The target was a phosphopantetheine-binding protein from Paenibacillus, or possibly a single domain of it.

Target sequence: MSYYEVVCRLVKEELEDRIEKDYIFSGEENLVDDLQFDSIMILQLIIKLEDEFQITIEDDELEPKLFENVKILTDFVNLKKA

The binder was a nanobody (VHH) with this starting sequence: EVQLLESGGGEVQPGGSLRLSCAASGFSISPNMNSWYRQAPGKQREWVSVIMPSGVTLYAESVKGRFTISRDNAKNTLYLQMSSLRAEDTAVYYCTSIDYQRGPGYTYSEYWGQGTLVTVKP

Computed backbone of the complex, before any changes:
């Protein structure tokens, strides 16, 4: 499974019943504005990403751009793995 | 005793401004994720903004450019500066603080205030 597919799965897990299980992201959905992530969902997503990819995400790296879409989030994961 | 206590709510005209305060006691807000939520009559509670321990801020689209979250760690107080207020901003505003630990056995505790009413006259 690609990093992109894994990131999308983790984001879907936070959405639970709010999204169809087989929904395919366009890749342009803003996590905060379109998917309505709140503070708990942000925290849980960060922890999921750290555990899944074995990376450390510093609090100062959690800028608004990171949550613009799953493509940008995936690029961030690729950068941390490098 | 852990407590969050909001103040600063009231009635205001459209286009007006208010500053909400949230004083924390029994714990320090500086290492926490600190947020504002609001709930309008008959609606579900809505996330407004968060300030991360680092100072990074995020906002709901409905309030971007009009609301500013901030904190004063020395006063152990969270703030919400609201400007360009609209009728749809009428709600009870709640502050929250999430005390969390990362790593194996990840846990968190979420603390809530009692709320402060903001009424923007039609």

The site on the target was mostly helical. It combined hydrophobic residues, including I40, I42, L43, I46, I47, L62, P64 and F67, with acidic ones such as D33, D38, E50, D59 and E63. The nanobody met it with all three CDR loops and part of its framework. Residues are numbered sequentially along each chain, not by an antibody scheme.

All structures and binding outcomes described here were computed, not measured. Each trial was made on, and compared with, the best design up to that point, called the parent sequence.

## Trial 1: Y100R + R102G

In CDR3, Y100 lay against target L43 and hydrogen-bonded to target D59. R102 touched target I46 and I47, formed salt bridges with E50 and D59, and hydrogen-bonded to the I57 backbone. Y100R + R102G gave a poorer predicted binder. R100 took over the salt bridges and the backbone bond, but G102 only grazed the target, and binder S54 lost its contacts. Moving the charge apparently did not replace everything the original pair supplied.

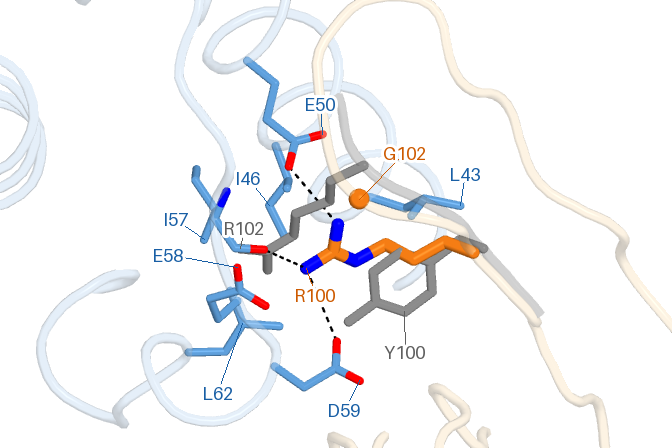
Y100R + R102G near target L43, E50, I57 and D59, with old side chains in gray, new ones in orange and target residues in blue. The close-ups each come from a single predicted structure, whose polar contacts are dashed; only those that persist from model to model count as bonds in the text.

## Trial 2: S35D + S54D + R102I

Binder S35 hydrogen-bonded to target S39, S54 touched target D59 and D60, and R102 paired with target E50 and D59. With S35D + S54D + R102I, the nanobody was a much poorer predicted binder. D35 kept its hydrogen bond, D54 made no lasting contact, and I102 rested on target I57 without salt bridges. Adding acids and removing a positive charge probably suited this acidic site badly, although the effects were not separated.

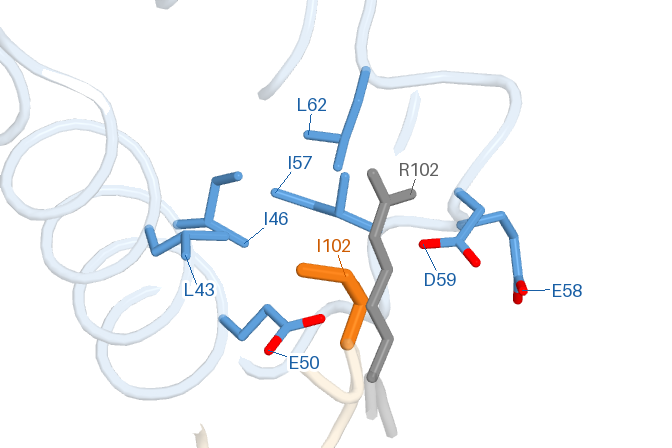
R102I near target E50, I57 and D59, with the old binder overlaid on the new pose.

## Trial 3: R102Y

The single change R102Y replaced the arginine that linked target E50, D59 and the I57 backbone. The result was a much poorer predicted binder. It could not be placed reliably on the target, so no new contacts could be read. Tyrosine cannot form salt bridges, and their loss was a likely cause.

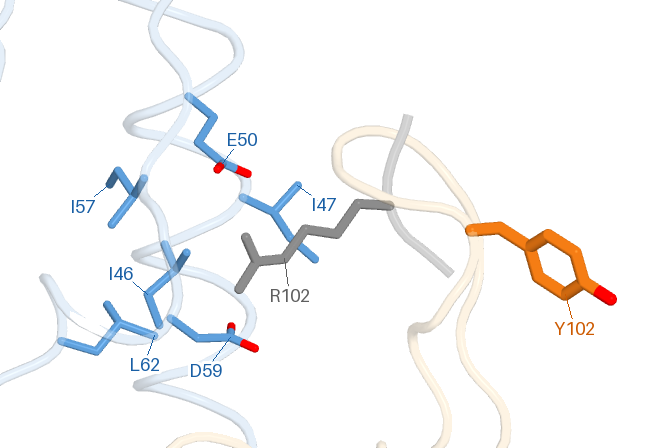
R102Y with target I46, I47, E50, I57 and D59.

## Trial 4: S28P + I29L + N34L

S28P + I29L + N34L altered CDR1 residues that had no consistent contact with the target. The variant was neither a better nor a poorer predicted binder. The new residues also stayed out of the interface, which probably explained the indifference, and the starting design remained the parent sequence.

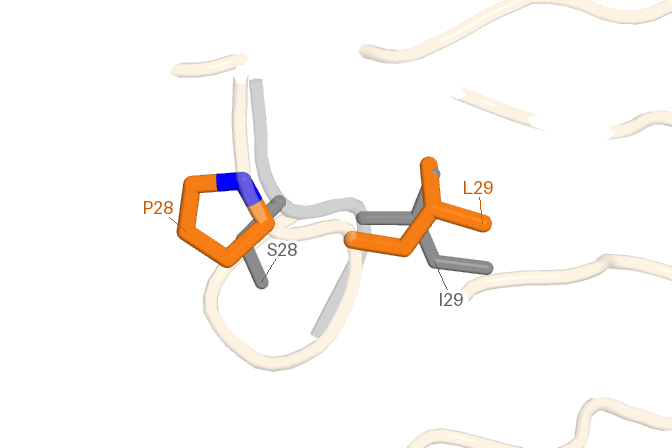
S28P + I29L, with no target residue near enough to be drawn.

## Trial 5: V56M + Q101T + S109T

V56 in CDR2 touched target E63, while Q101 and S109 in CDR3 had no stable partners. V56M + Q101T + S109T produced a better predicted binder and became the parent sequence. M56 reached across target L62, E63, P64 and F67, and binder L58 gained contact with target I42, though Y100 lost its bond to target D59. Neither threonine engaged the target, so the longer, flexible methionine was the likeliest contributor, but this trial did not isolate it.

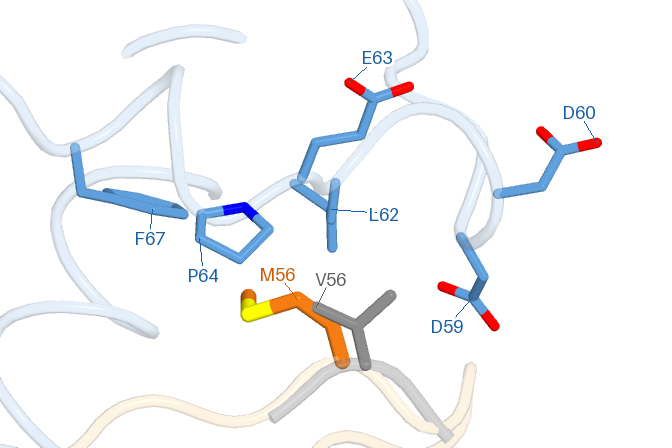
V56M beside target L62, E63, P64 and F67.

## Trial 6: M52F + I98T

In the parent sequence, M52 in CDR2 only brushed target I46 and L62, and I98 in CDR3 rested on target I40. A better predicted binder resulted from M52F + I98T, and both changes were carried forward. F52 packed against target I42 and I46. T98 made only faint contact, while binder M33 picked up target I40. The rigid ring plausibly filled the hydrophobic surface better, although a contribution from T98 could not be excluded.

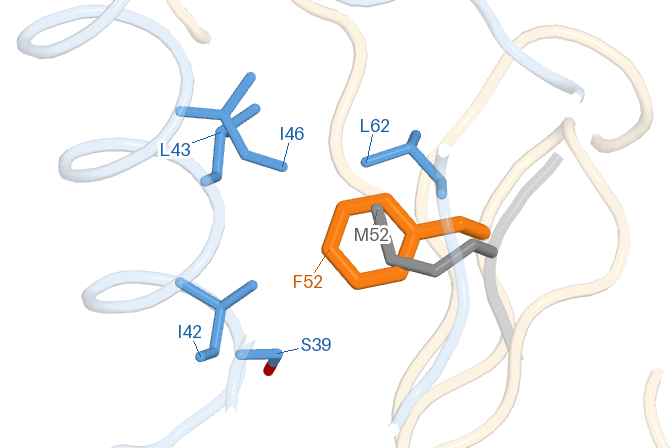
M52F among target I42, L43, I46 and L62.

## Trial 7: M56V + Y106R

M56V + Y106R replaced the methionine spanning target L62, E63, P64 and F67, and the CDR3 tyrosine lying on target I47. This variant was a poorer predicted binder. R106 still touched I47, but V56 reached only E63, and binder F52 and L58 lost target I46 and I42, respectively. Together with trial 5, this suggested that reach at position 56 mattered.

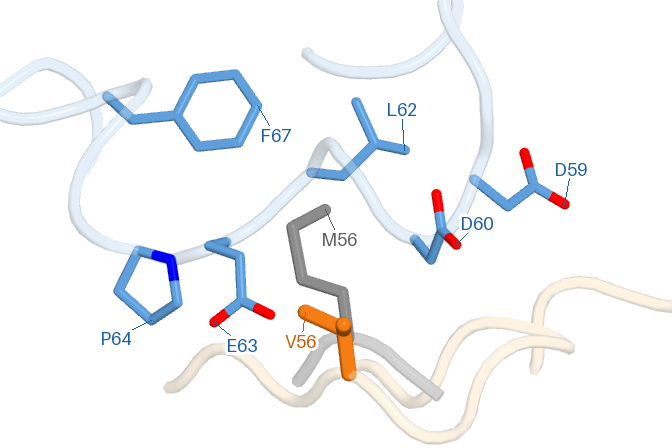
M56V beside target L62, E63, P64 and F67.

## Trial 8: L58Y + Y108F

Binder L58 sat against target I42 and P64, and Y108 against target I40. L58Y + Y108F made the nanobody a much poorer predicted binder. Yet F108 retained its contact, and Y58 added target V32, F67 and a hydrogen bond to the E63 backbone. The contacts did not explain the result, which showed that a more extensive interface need not be a more favorable one.

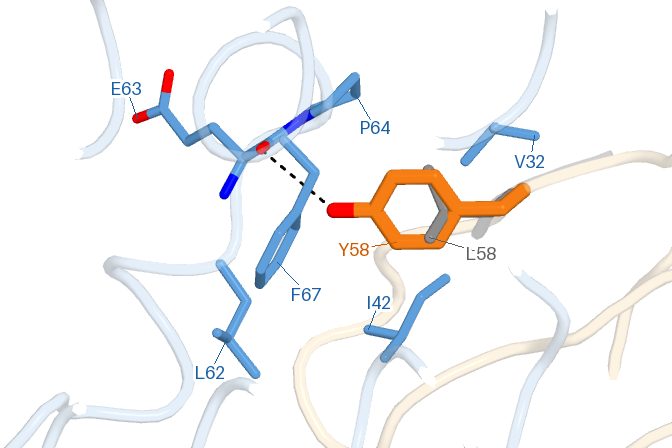
L58Y with target V32, I42, E63, P64 and F67.

## Trial 9: F52M + Y100L

F52M + Y100L exchanged aromatic side chains for aliphatic ones where F52 met target I42 and I46 and Y100 met target L43. The pair yielded a poorer predicted binder. L100 still touched L43, but M52 only skimmed target L62, and binder L58 also lost target I42. Looser packing on the target's isoleucines was a reasonable explanation, though either change could have contributed.

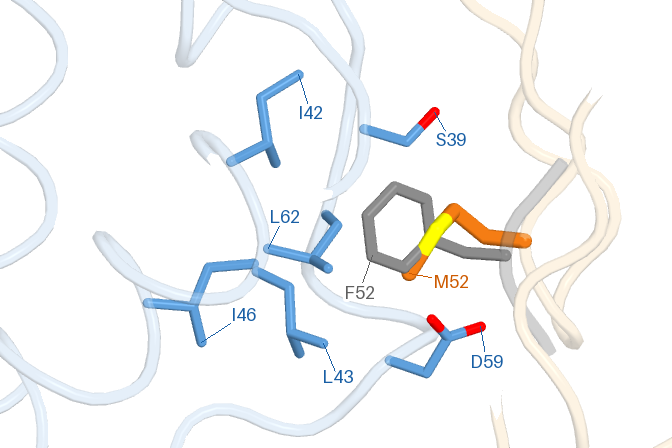
F52M near target I42, I46 and L62.

## Trial 10: S54D + L58I + Y106F

Binder S54 touched target D59, L58 touched target I42 and P64, and Y106 touched target I47. After S54D + L58I + Y106F, the design was a poorer predicted binder. D54 remained against D59, I58 lost P64, and F106 added target L43. Repulsion between the aspartates and the reduced contact at position 58 may each have played a part.

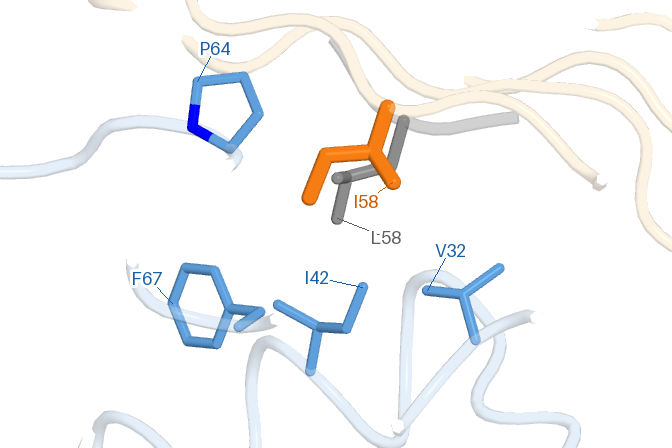
L58I with target V32, I42, P64 and F67.

## Trial 11: M56F + T98F + R102N

Binder M56 covered the patch around target P64, T98 lightly touched target I40 and L43, and R102 held target E50 and the I57 backbone. M56F + T98F + R102N was a much poorer predicted binder. The nanobody shifted on the target: F98 pressed on target S39, I40 and L43, F56 missed target F67, and N102 had no steady partner. Losing the arginine probably hurt, as in trial 3, and the added bulk may have encouraged the shift.

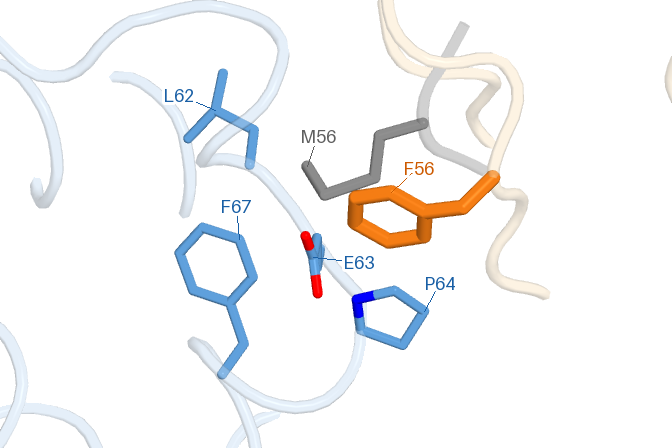
M56F beside target L62, E63, P64 and F67.

## Trial 12: M33R + L58F + R102Y

M33 in CDR1 lay on target S39, I40 and L43, L58 on target I42 and P64, and R102 bonded to target E50 and I57. Combining M33R + L58F + R102Y led to a much poorer predicted binder. No dependable arrangement of the complex emerged. R102Y alone had done the same to an earlier parent sequence, so little could be inferred about the other changes.

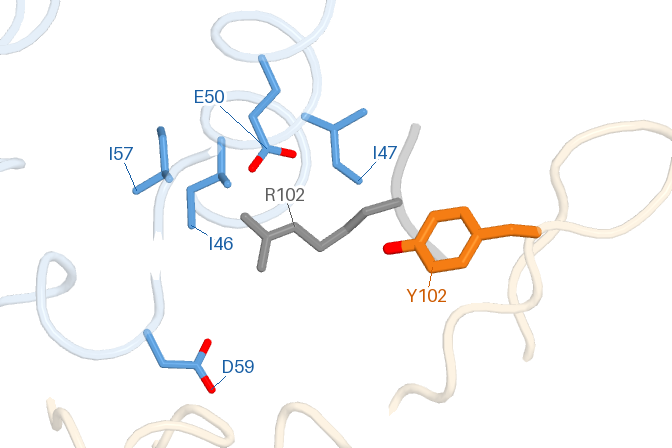
R102Y near target E50, I57 and D59, with the variant overlaid on the earlier design's pose.

## Trial 13: Y100V

Y100V put a small, branched side chain in place of the tyrosine resting on target L43. It gave a poorer predicted binder. V100 still touched L43, but binder F52 lost target I46, and R102 lost its hydrogen bond to the target I57 backbone. The tyrosine may therefore have helped to position neighboring parts of the interface.

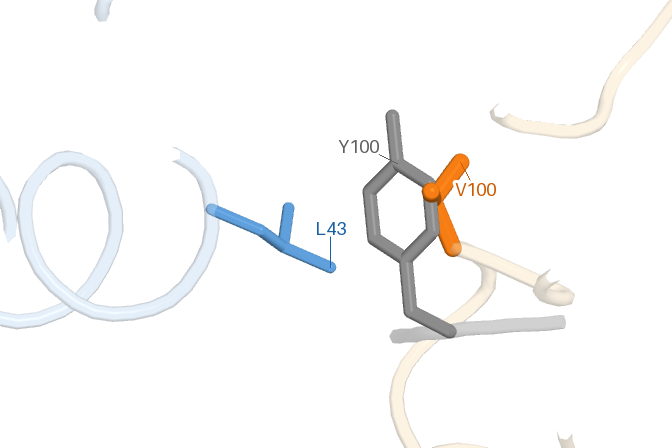
Y100V next to target L43.

## Trial 14: E110Q

E110Q removed a negative charge from a CDR3 residue that only grazed target I40. The variant was about as good a predicted binder as the parent sequence and was not kept. Q110 made the same marginal contact, suggesting that this charge was too peripheral to matter much.

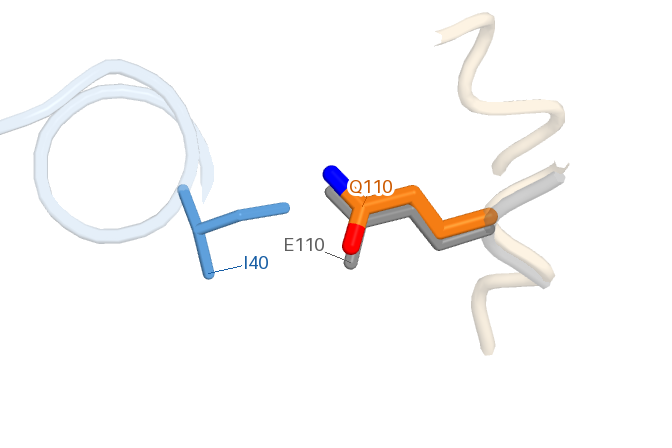
E110Q next to target I40.

## Trial 15: T98E + Y100T

Binder T98 made light contact with target I40 and L43, and Y100 leaned on that same leucine. A much poorer predicted binder came from T98E + Y100T. The new residues kept similar contacts, but binder M33 and Y108 lost target I40, and F52 lost target I46. A carboxylate beside hydrophobic residues is costly to desolvate, which may have compounded the loss of the tyrosine ring.

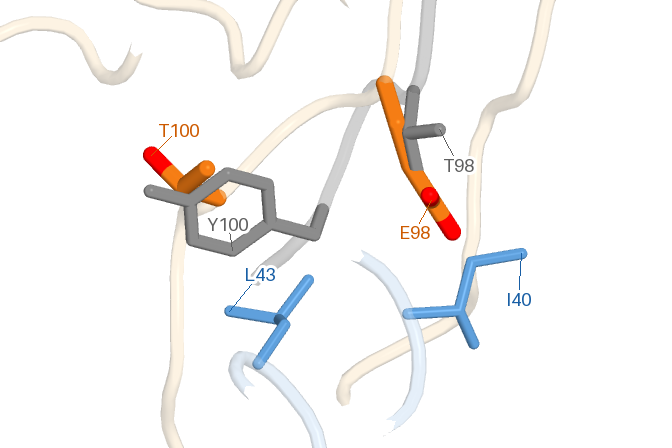
T98E + Y100T beside target I40 and L43.

## Trial 16: F52M + S54L + R102Y

Binder F52 contacted target I42 and I46, S54 contacted target D59, and R102 engaged target E50 and I57. With F52M + S54L + R102Y, the design was a poorer predicted binder. M52 touched target L62 instead, L54 touched target D59 and D60, and Y102 lay against target I46 and E50 while hydrogen-bonding to D59. Tyrosine could thus be accommodated here, but the new contacts apparently did not make up for the lost salt bridge and F52 packing.

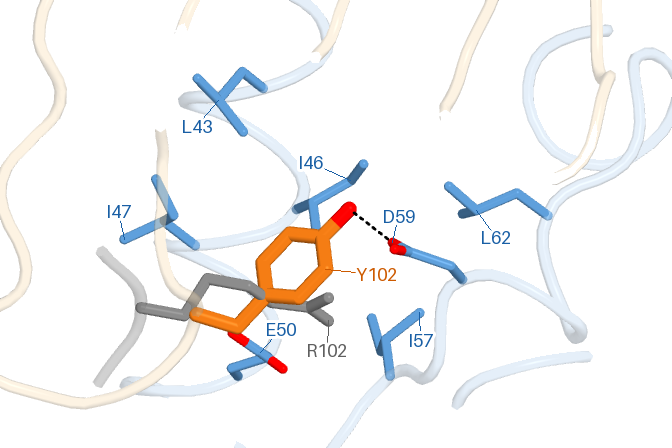
R102Y among target I46, E50, I57 and D59.

## Trial 17: S54G

S54G removed the side chain of the CDR2 serine that sat against target D59. This was a better predicted binder, and the change was kept. G54 scarcely touched D59, so added contacts did not explain the gain. Glycine may have relieved crowding or allowed the loop a more comfortable backbone conformation.

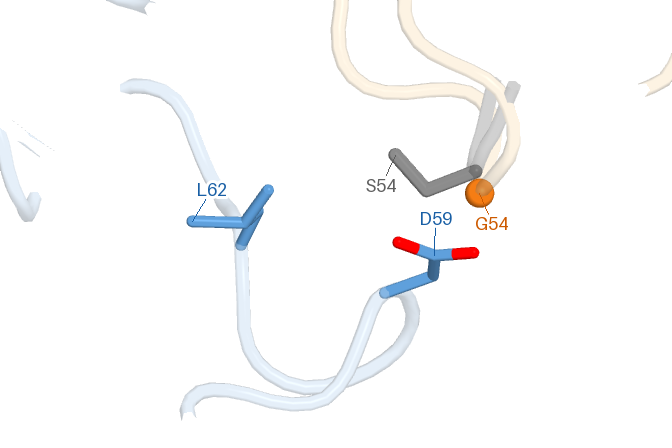
S54G near target D59 and L62.

## The resulting design

The best design overall carried M52F + S54G + V56M + I98T + Q101T + S109T, accumulated in trials 5, 6 and 17. It was a much better predicted binder than the starting nanobody, and its interface was modelled with confidence.

Final sequence: EVQLLESGGGEVQPGGSLRLSCAASGFSISPNMNSWYRQAPGKQREWVSVIFPGGMTLYAESVKGRFTISRDNAKNTLYLQMSSLRAEDTAVYYCTSTDYTRGPGYTYTEYWGQGTLVTVKP

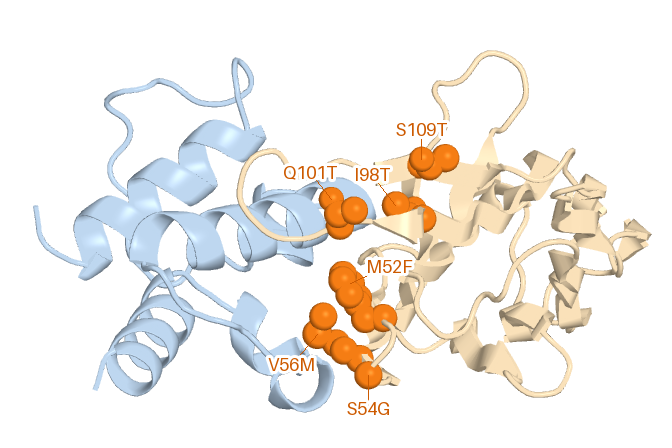
The whole final complex, with the target in pale blue, the binder in pale orange and side chains that differ from the start as orange spheres.

## What the target wanted from a binder

The predictions favored hydrophobic coverage of the site together with a well-placed positive charge. Binder R102 supplied that charge, pairing with target E50 and D59 and bonding to the I57 backbone; every variant lacking it fared worse. In CDR2, the favored combination was phenylalanine at 52 against target I42 and I46, glycine at 54, a long, flexible methionine at 56 across target L62, E63, P64 and F67, and leucine at 58 against target I42 and P64. In CDR3, tyrosine was preferred at 100, on target L43.

Binder M33, Y106 and Y108 covered target I40, L43 and I47 between them, S35 and W47 hydrogen-bonded to target S39, and K64 paired with target D33, though none of these was tested alone.

The predictions argued most directly against replacing binder R102 or shrinking Y100. Evidence from combined changes also counted against acids at binder positions 54 and 98, methionine at 52, valine at 56 and aromatic rings at 58.